# Tuning a minibinder against an anti-sigma factor antagonist

The surface this binder covers is a mostly helical patch on an anti-sigma factor antagonist from Planosporangium, where nonpolar side chains lie beside polar and charged ones. The 92-residue minibinder meets it with its second helix and the loops on either side.

Target: MATPRTFLLVDEQAGDPDGDTVLRIRGELDLSTAEQLRAAAAPYLTAGGRLVLDLSEVTFCDSTGLAVLVGFHKRLAASGGGLELYAPVQRVRHLLHITGLNRVFRVRTEGEEAAPR

Starting binder: HFSEEEREEREEALEELLEYLRKLYAAAVANDSDLAENIFRIRDIKDPKEILALRYALQAMLSDDVEESKEYLERAIEIAEEMLEENREEAQ

Structure prediction before any mutation:
């Protein structure tokens, strides 16, 4: 059986203590997974740093998924931090483009490294 | 006639879009500062006018100004209403 469309896995990446928090996300961003993603990201939204979402294994995102990301963007900006999207697949990049969110979100392509502090 | 059936399916989809936009507008009027929690689902948007309406809805969610958010949502609603009106006129 194929992986259910309602699953989402979120994994904090090991990294530099003074560096960005990286959450690796696998699965789908939609109505059924939105609350799970909000809960997983919540500890990092008020810390005042950059939050990186690794979207390289996100296979689907709809308007609900975008709304969640917009919420993260606003919460991080209000706390003095920022949101970065890492390596979204072509389907997700297309959705960002047609909605104009590619001009709002900081998007980094696969293979690029965030500058160290 | 398959043309009439297609028009009816489109009308239903446009009414669903309007319902979502009006929910977002109601949240904005209630001064709900977290419009992102008022979730709507548009899974596969291909119509340019639907995309424009979605862009306005997202701009409303991005704005920190309740009145600006309401203005963006009014624009999105107007677009959806125009699409619905045009779709009904095709039945004439």

All structures and outcomes here are computed rather than measured, and may be mistaken. Each variant is built on the incumbent, the best design so far, and compared with it. Changes are always to the binder.

## Ile45→Val, Leu58→Trp and Leu62→Phe

Q: Is predicted binding enhanced by Ile45→Val, Leu58→Trp and Leu62→Phe?

A: No, greatly diminished. In the incumbent's second helix, Leu58 rests against target Leu66, Thr99 and Leu101, and Leu62 against target Val70 and Val104. Loop residue Ile45 only grazes target Ile98. The variant cannot be placed reliably, perhaps because aromatic rings crowd spaces that suit leucine.

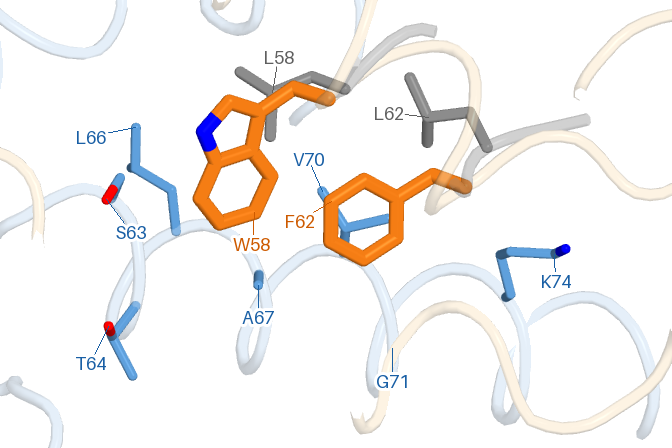
Leu58→Trp and Leu62→Phe near target Leu66, Val70 and Lys74, with old side chains gray, new ones orange and target residues blue. Throughout, dashed lines are the polar contacts of just the one model drawn; some don't hold up in repeat predictions, and the text doesn't count them.

## Ile51→Pro and Leu54→His

Q: Were the binder to carry Ile51→Pro and Leu54→His, how would it fare?

A: Likely worse than the incumbent. These second-helix residues originally lie against target Ile98 and Thr99, respectively. No dependable complex emerges for the variant. Proline may disturb the helix, and histidine brings polarity to a nonpolar contact.

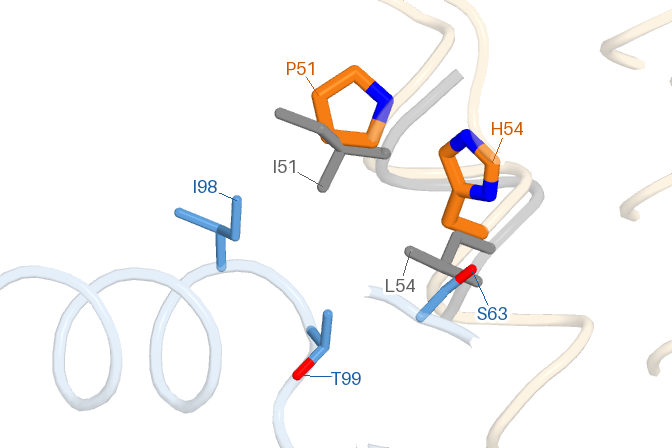
Ile51→Pro and Leu54→His beside target Ile98 and Thr99.

## Ile39→Pro and Leu62→Met

Q: Is Ile39→Pro with Leu62→Met an upgrade?

A: No, a predicted downgrade. The incumbent's loop residue Ile39 touches target Leu31 and Thr64, while its Leu62 meets target Val70 and Val104. The variant's placement is uncertain. Proline could restrict the loop, or flexible methionine could fit the valines less snugly.

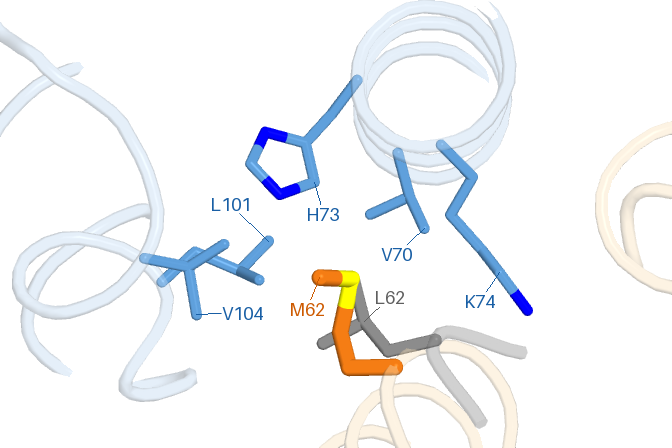
Leu62→Met near target Val70 and Val104.

## Phe40→Arg and Arg41→Ala

Q: Are Phe40→Arg and Arg41→Ala a help, a hindrance or neither for binding?

A: A hindrance, by prediction. In the binder's loop, Phe40 lies against target Ser63 and hydrogen-bonds through its backbone to target Ser63 and Thr64. Its neighbor Arg41 forms a salt bridge with target Asp62. Alanine cannot make that bridge, and arginine replaces a nonpolar ring with a charge. Either might matter, but the new contacts cannot be modelled with confidence.

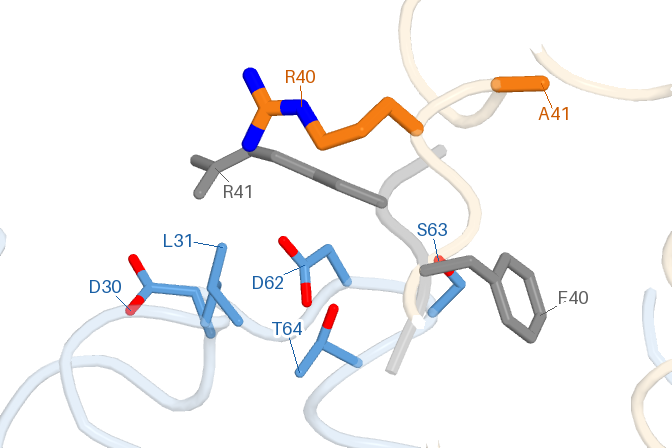
Phe40→Arg and Arg41→Ala near target Asp62, Ser63 and Thr64.

## Ile45→Val and Ser63→Asn

Q: Would you estimate that Ile45→Val with Ser63→Asn improves, impairs or maintains binding?

A: It is expected to impair it. Valine shortens a side chain that scarcely reaches target Ile98. The binder's Ser63, just past the second helix, bonds to target Lys74 through its backbone, which asparagine could also do. With no trustworthy model of the variant, these contacts leave the loss unexplained.

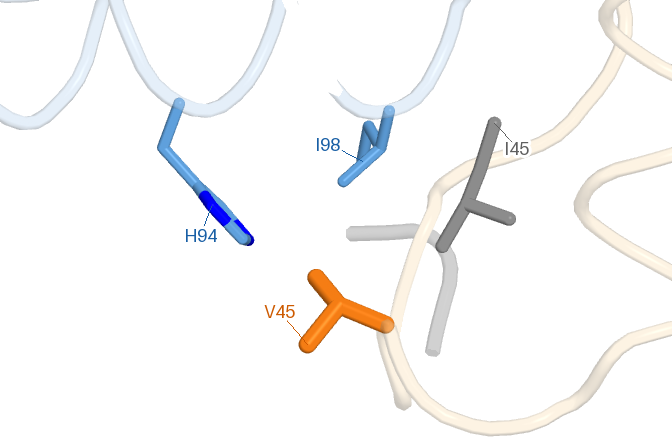
Ile45→Val near target His94 and Ile98.

## Val29→Glu and Ile45→Tyr

Q: Is the effect of Val29→Glu and Ile45→Tyr on affinity enhancing, neutral or detrimental?

A: Enhancing, as computed. Where the binder's Ile45 merely brushed target Ile98, tyrosine settles against target Leu95 and Ile98 and hydrogen-bonds to the backbone of target Ser63. A long ring with a polar tip seems well suited to this mixed site. Binder position 29, in the first helix, has no lasting target contact either way, though it could act indirectly. Both changes are carried forward.

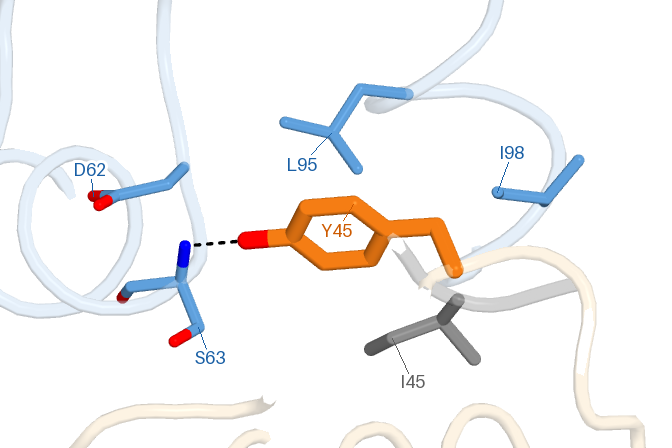
Ile45→Tyr among target Ser63, Leu95 and Ile98.

## Tyr45→Asp and Arg55→His

Q: Do Tyr45→Asp and Arg55→His enhance predicted binding?

A: No, they diminish it. Aspartate gives up tyrosine's hydrogen bond and packing, retaining only a faint touch on target Ile98. A short, charged group is probably a poor partner for these nonpolar residues. In the second helix, His55 trades arginine's packing on target Thr99 for a hydrogen bond to that residue's backbone. The incumbent stays.

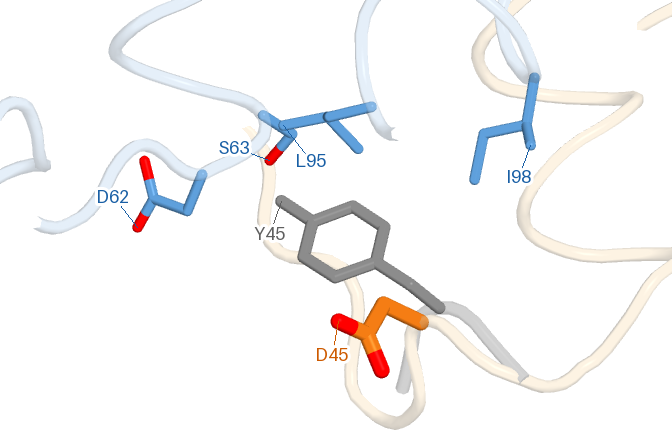
Tyr45→Asp near target Ser63, Leu95 and Ile98.

## Phe40→Tyr and Arg55→Ala

Q: How would a binder carrying Phe40→Tyr and Arg55→Ala fare?

A: Likely far worse than the incumbent, whose Phe40 backbone bonds to target Ser63 and whose Arg55 leans on target Thr99. The variant finds no convincing placement. Alanine removes most of the side chain available for packing, and tyrosine's added hydroxyl may be hard to accommodate in the loop.

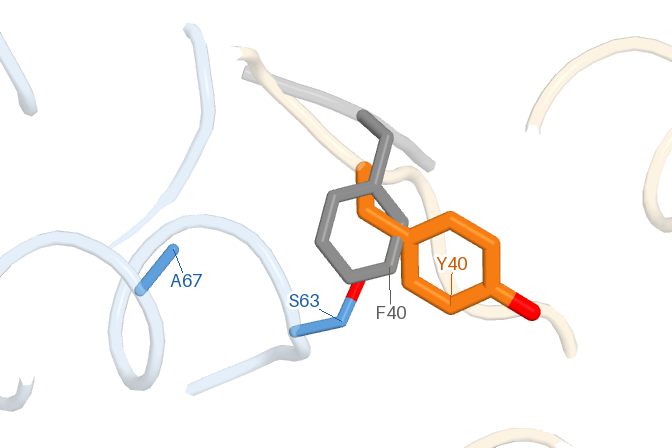
Phe40→Tyr beside target Ser63 and Ala67.

## Ile39→Leu and Leu62→Phe

Q: Would Ile39→Leu and Leu62→Phe be an upgrade?

A: No, a large predicted downgrade. The incumbent's Ile39 now only skims target Thr64, while its Leu62 still sits against target Val70 and Val104. Again the complex is unresolved. Phenylalanine at binder position 62 recurs in a sharp decline, suggesting that the valines leave little room for a ring.

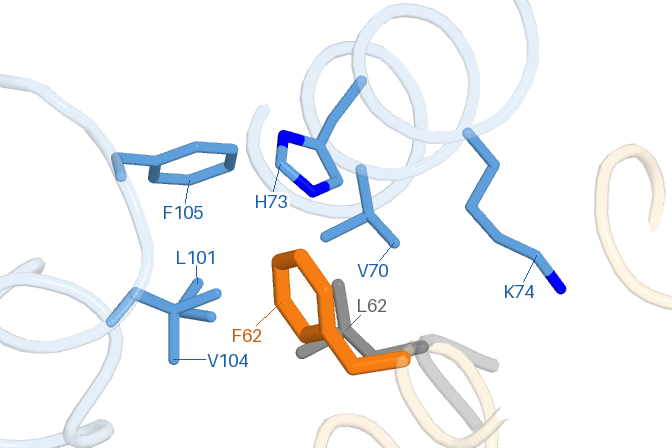
Leu62→Phe near target Val70, Val104 and Phe105.

## Arg41→Leu and Ile42→Val

Q: What is your verdict on Arg41→Leu and Ile42→Val: help, hindrance or neither?

A: A predicted help. The incumbent's Arg41 no longer bridges to target Asp62 and just grazes target Leu31 and Ser63, so there is little to lose. Leucine lightly touches target Asp62, Ser63 and Thr64. Val42 keeps isoleucine's contact with target Ser63 and adds a backbone hydrogen bond to it, perhaps because a smaller side chain lets the loop settle. Both changes join the incumbent.

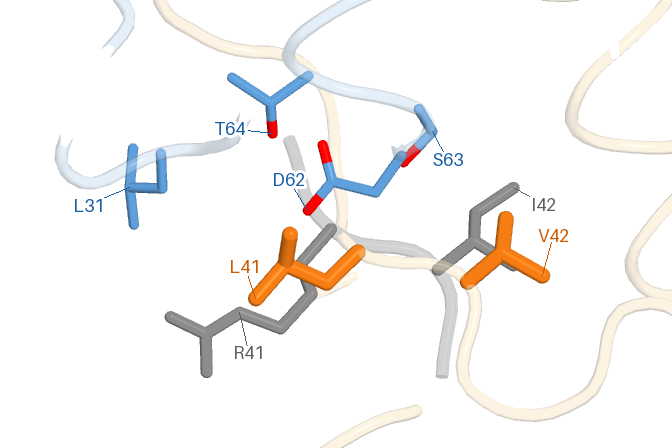
Arg41→Leu and Ile42→Val near target Asp62, Ser63 and Thr64.

## Glu9→Arg and Ile39→Leu

Q: Should Glu9→Arg with Ile39→Leu improve, impair or maintain binding?

A: The prediction is that it impairs it. The binder's Ile39 has no persistent contact here, whereas leucine meets target Ser63 and Ala67 and forms a backbone hydrogen bond to target Thr64. Binder Phe40 also gains contact with target Leu31. The charge reversal at position 9, in the first helix, stays clear of the target. These added contacts do not explain the decline, and the variant is dropped.

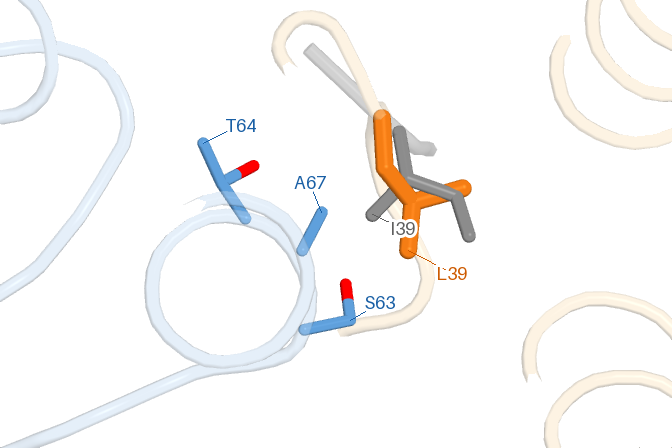
Ile39→Leu beside target Ser63, Thr64 and Ala67.

## Leu41→Tyr and Leu54→Phe

Q: How would you classify the effect of Leu41→Tyr and Leu54→Phe on affinity?

A: Strongly detrimental, in the model. Tyrosine keeps only the light touch on target Ser63, losing those on target Asp62 and Thr64. Phenylalanine retains Leu54's contacts with target Ser63 and Thr99 and also reaches target Leu66. The extra bulk may strain the fit, but the contacts alone do not account for so large a loss.

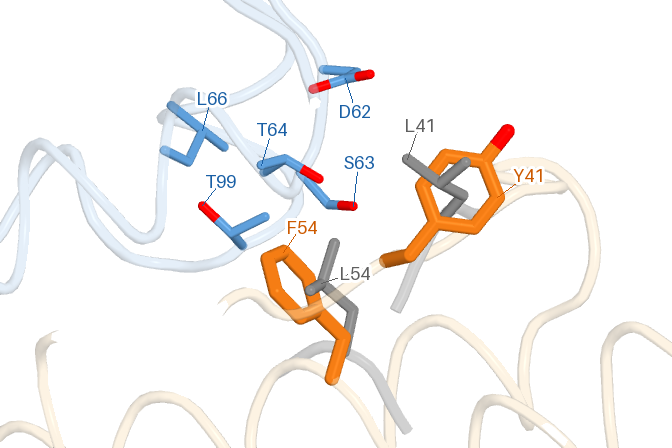
Leu41→Tyr and Leu54→Phe near target Ser63, Leu66 and Thr99.

## Glu9→Val, Leu58→Tyr and Leu62→Phe

Q: Is binding enhanced by Glu9→Val, Leu58→Tyr and Leu62→Phe?

A: No, it is predicted to be much diminished. The incumbent's Glu9 is away from the interface, but its Leu58 nestles against target Thr99 and Leu101, and its Leu62 against target Val70 and Val104. No reliable arrangement is found once both leucines become aromatic, again consistent with crowding.

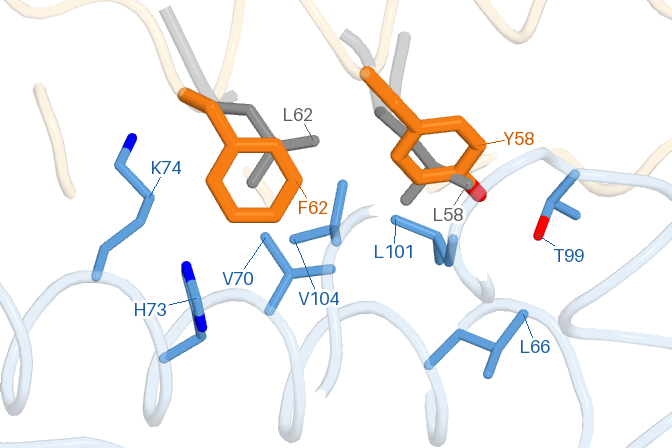
Leu58→Tyr and Leu62→Phe near target Val70, Thr99, Leu101 and Val104.

## Leu17→Met, Phe40→Ile and Glu89→Arg

Q: Were the binder to carry Leu17→Met, Phe40→Ile and Glu89→Arg, how would it compare?

A: Likely far better than the incumbent. The binder's Phe40 by now only brushes target Ser63 and Thr64, while isoleucine makes backbone hydrogen bonds to both and rests against target Ser63. Binder Ala36 gains a backbone bond to target Arg38 and contact with target Val70, and binder Tyr45 gains a bond to target Ser63.

A compact, branched side chain may seat the whole loop better. Binder positions 17 and 89, in the first and third helices, make no steady target contact, but indirect contributions cannot be excluded. All three changes are kept.

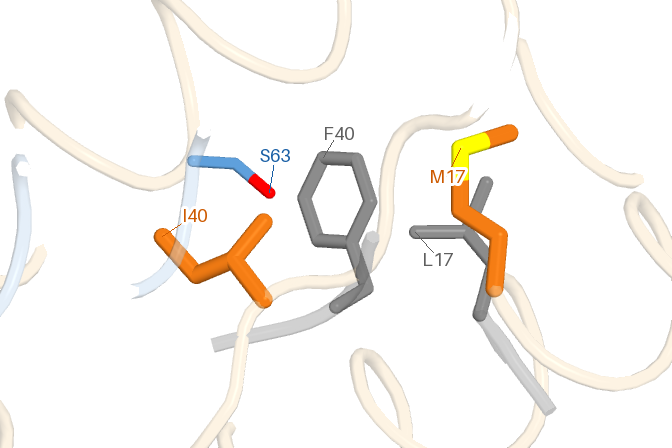
Phe40→Ile and Leu17→Met, with target Ser63.

## Ile39→Gly and Asp64→Asn

Q: Is Ile39→Gly with Asp64→Asn an upgrade?

A: Yes, a predicted upgrade. Glycine gives up isoleucine's contact with target Leu31 and only grazes target Ala67. In the loop after the second helix, asparagine replaces aspartate's salt bridge to target Lys74 with a hydrogen bond. Binder Glu37 gains a backbone bond to target Arg38, while binder Ile40 loses its bond to target Thr64 in this comparison. Glycine's flexibility may help the loop adjust, though the contacts offer no clear explanation. Both changes are carried forward.

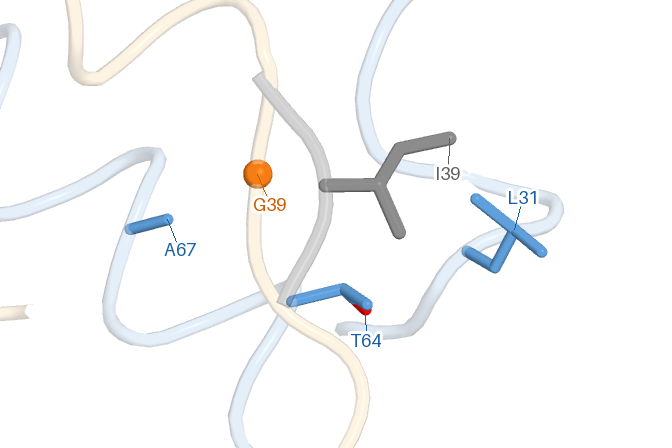
Ile39→Gly near target Leu31, Thr64 and Ala67.

## Leu41→Asn and Leu62→His

Q: Do Leu41→Asn and Leu62→His help binding, hinder it or neither?

A: They are expected to hinder it greatly. The binder shifts, and histidine loses leucine's hold on target Val70 and Val104, plausibly because a polar ring suits them poorly. Asn41 grazes target Arg103 instead of target Ser63 and Thr64. The binder's Ala36, Val42 and Tyr45 also lose packing against target Val70, Ser63 and Asp62, respectively.

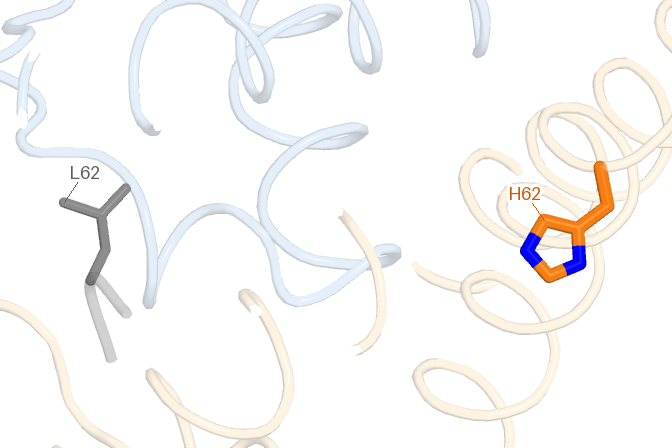
Close-up of the binder's Leu62→His change.

## Tyr45→Thr and Leu58→Gln

Q: Would you expect Tyr45→Thr and Leu58→Gln to improve, impair or maintain binding?

A: They severely impair predicted binding. Threonine, apparently too short, loses tyrosine's contacts with target Asp62, Ser63 and Leu95. Glutamine leaves target Leu66, bonds to the backbone of target Thr99 and lies against target Leu101 and Val104. The binder moves, and its Ile40 and Val42 lose their backbone bonds to target Ser63. New contacts, including a salt bridge from binder Glu37 to target Arg38, do not compensate.

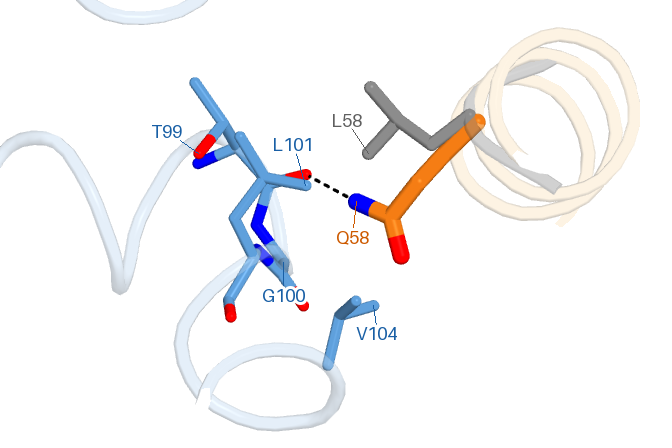
Leu58→Gln near target Thr99, Leu101 and Val104.

## What this target wants from a binder

The best design overall carries Leu17→Met, Val29→Glu, Ile39→Gly, Phe40→Ile, Arg41→Leu, Ile42→Val, Ile45→Tyr, Asp64→Asn and Glu89→Arg. It is predicted to bind far better than the start, with a confidently modelled interface.

Final binder: HFSEEEREEREEALEEMLEYLRKLYAAAEANDSDLAENGILVRDYKDPKEILALRYALQAMLSNDVEESKEYLERAIEIAEEMLEENRREAQ

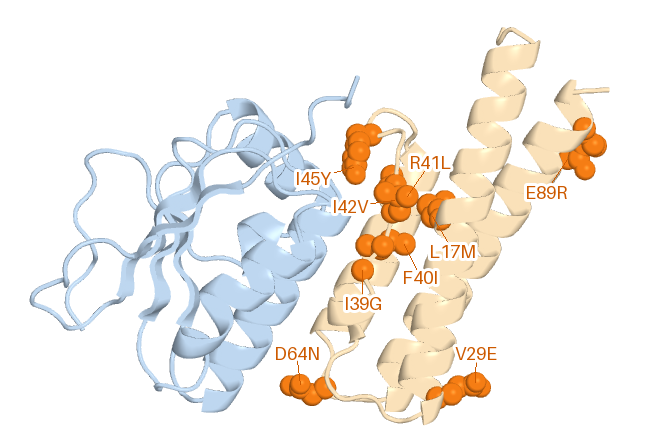
The final complex, with the target pale blue, the binder pale orange and side chains that differ from the start as orange spheres.

Because changes always came in groups, preferences at single positions are inferences.

Along the second helix, the predictions favor keeping aliphatic side chains: Ile51 against target Ile98, Leu54 against target Ser63 and Thr99, Leu58 against target Leu66, Thr99 and Leu101, and Leu62 against target Val70 and Val104. The binder's Arg55 adds packing on target Thr99 and a bond to the backbone of target Ile98.

In the preceding loop, they favor glycine at 39, leucine at 41, and compact, branched residues at 40 and 42, whose backbones bond to target Ser63. Position 45 appears best served by tyrosine, which reaches target Leu95 while hydrogen-bonding to target Ser63. At the edges, binder Ala36 meets target Val70 and binder Glu37 bonds to target Arg38. Target Lys74 is held by the binder's Met61 and Ser63 backbones and by its Asn64, with no salt bridge apparently required.

The predictions argue against aromatic or polar replacements for binder leucines 54, 58 and 62, proline at 39 or 51, and short side chains at 45. They favor a closely seated loop and a leucine-lined helix over extra contacts for their own sake.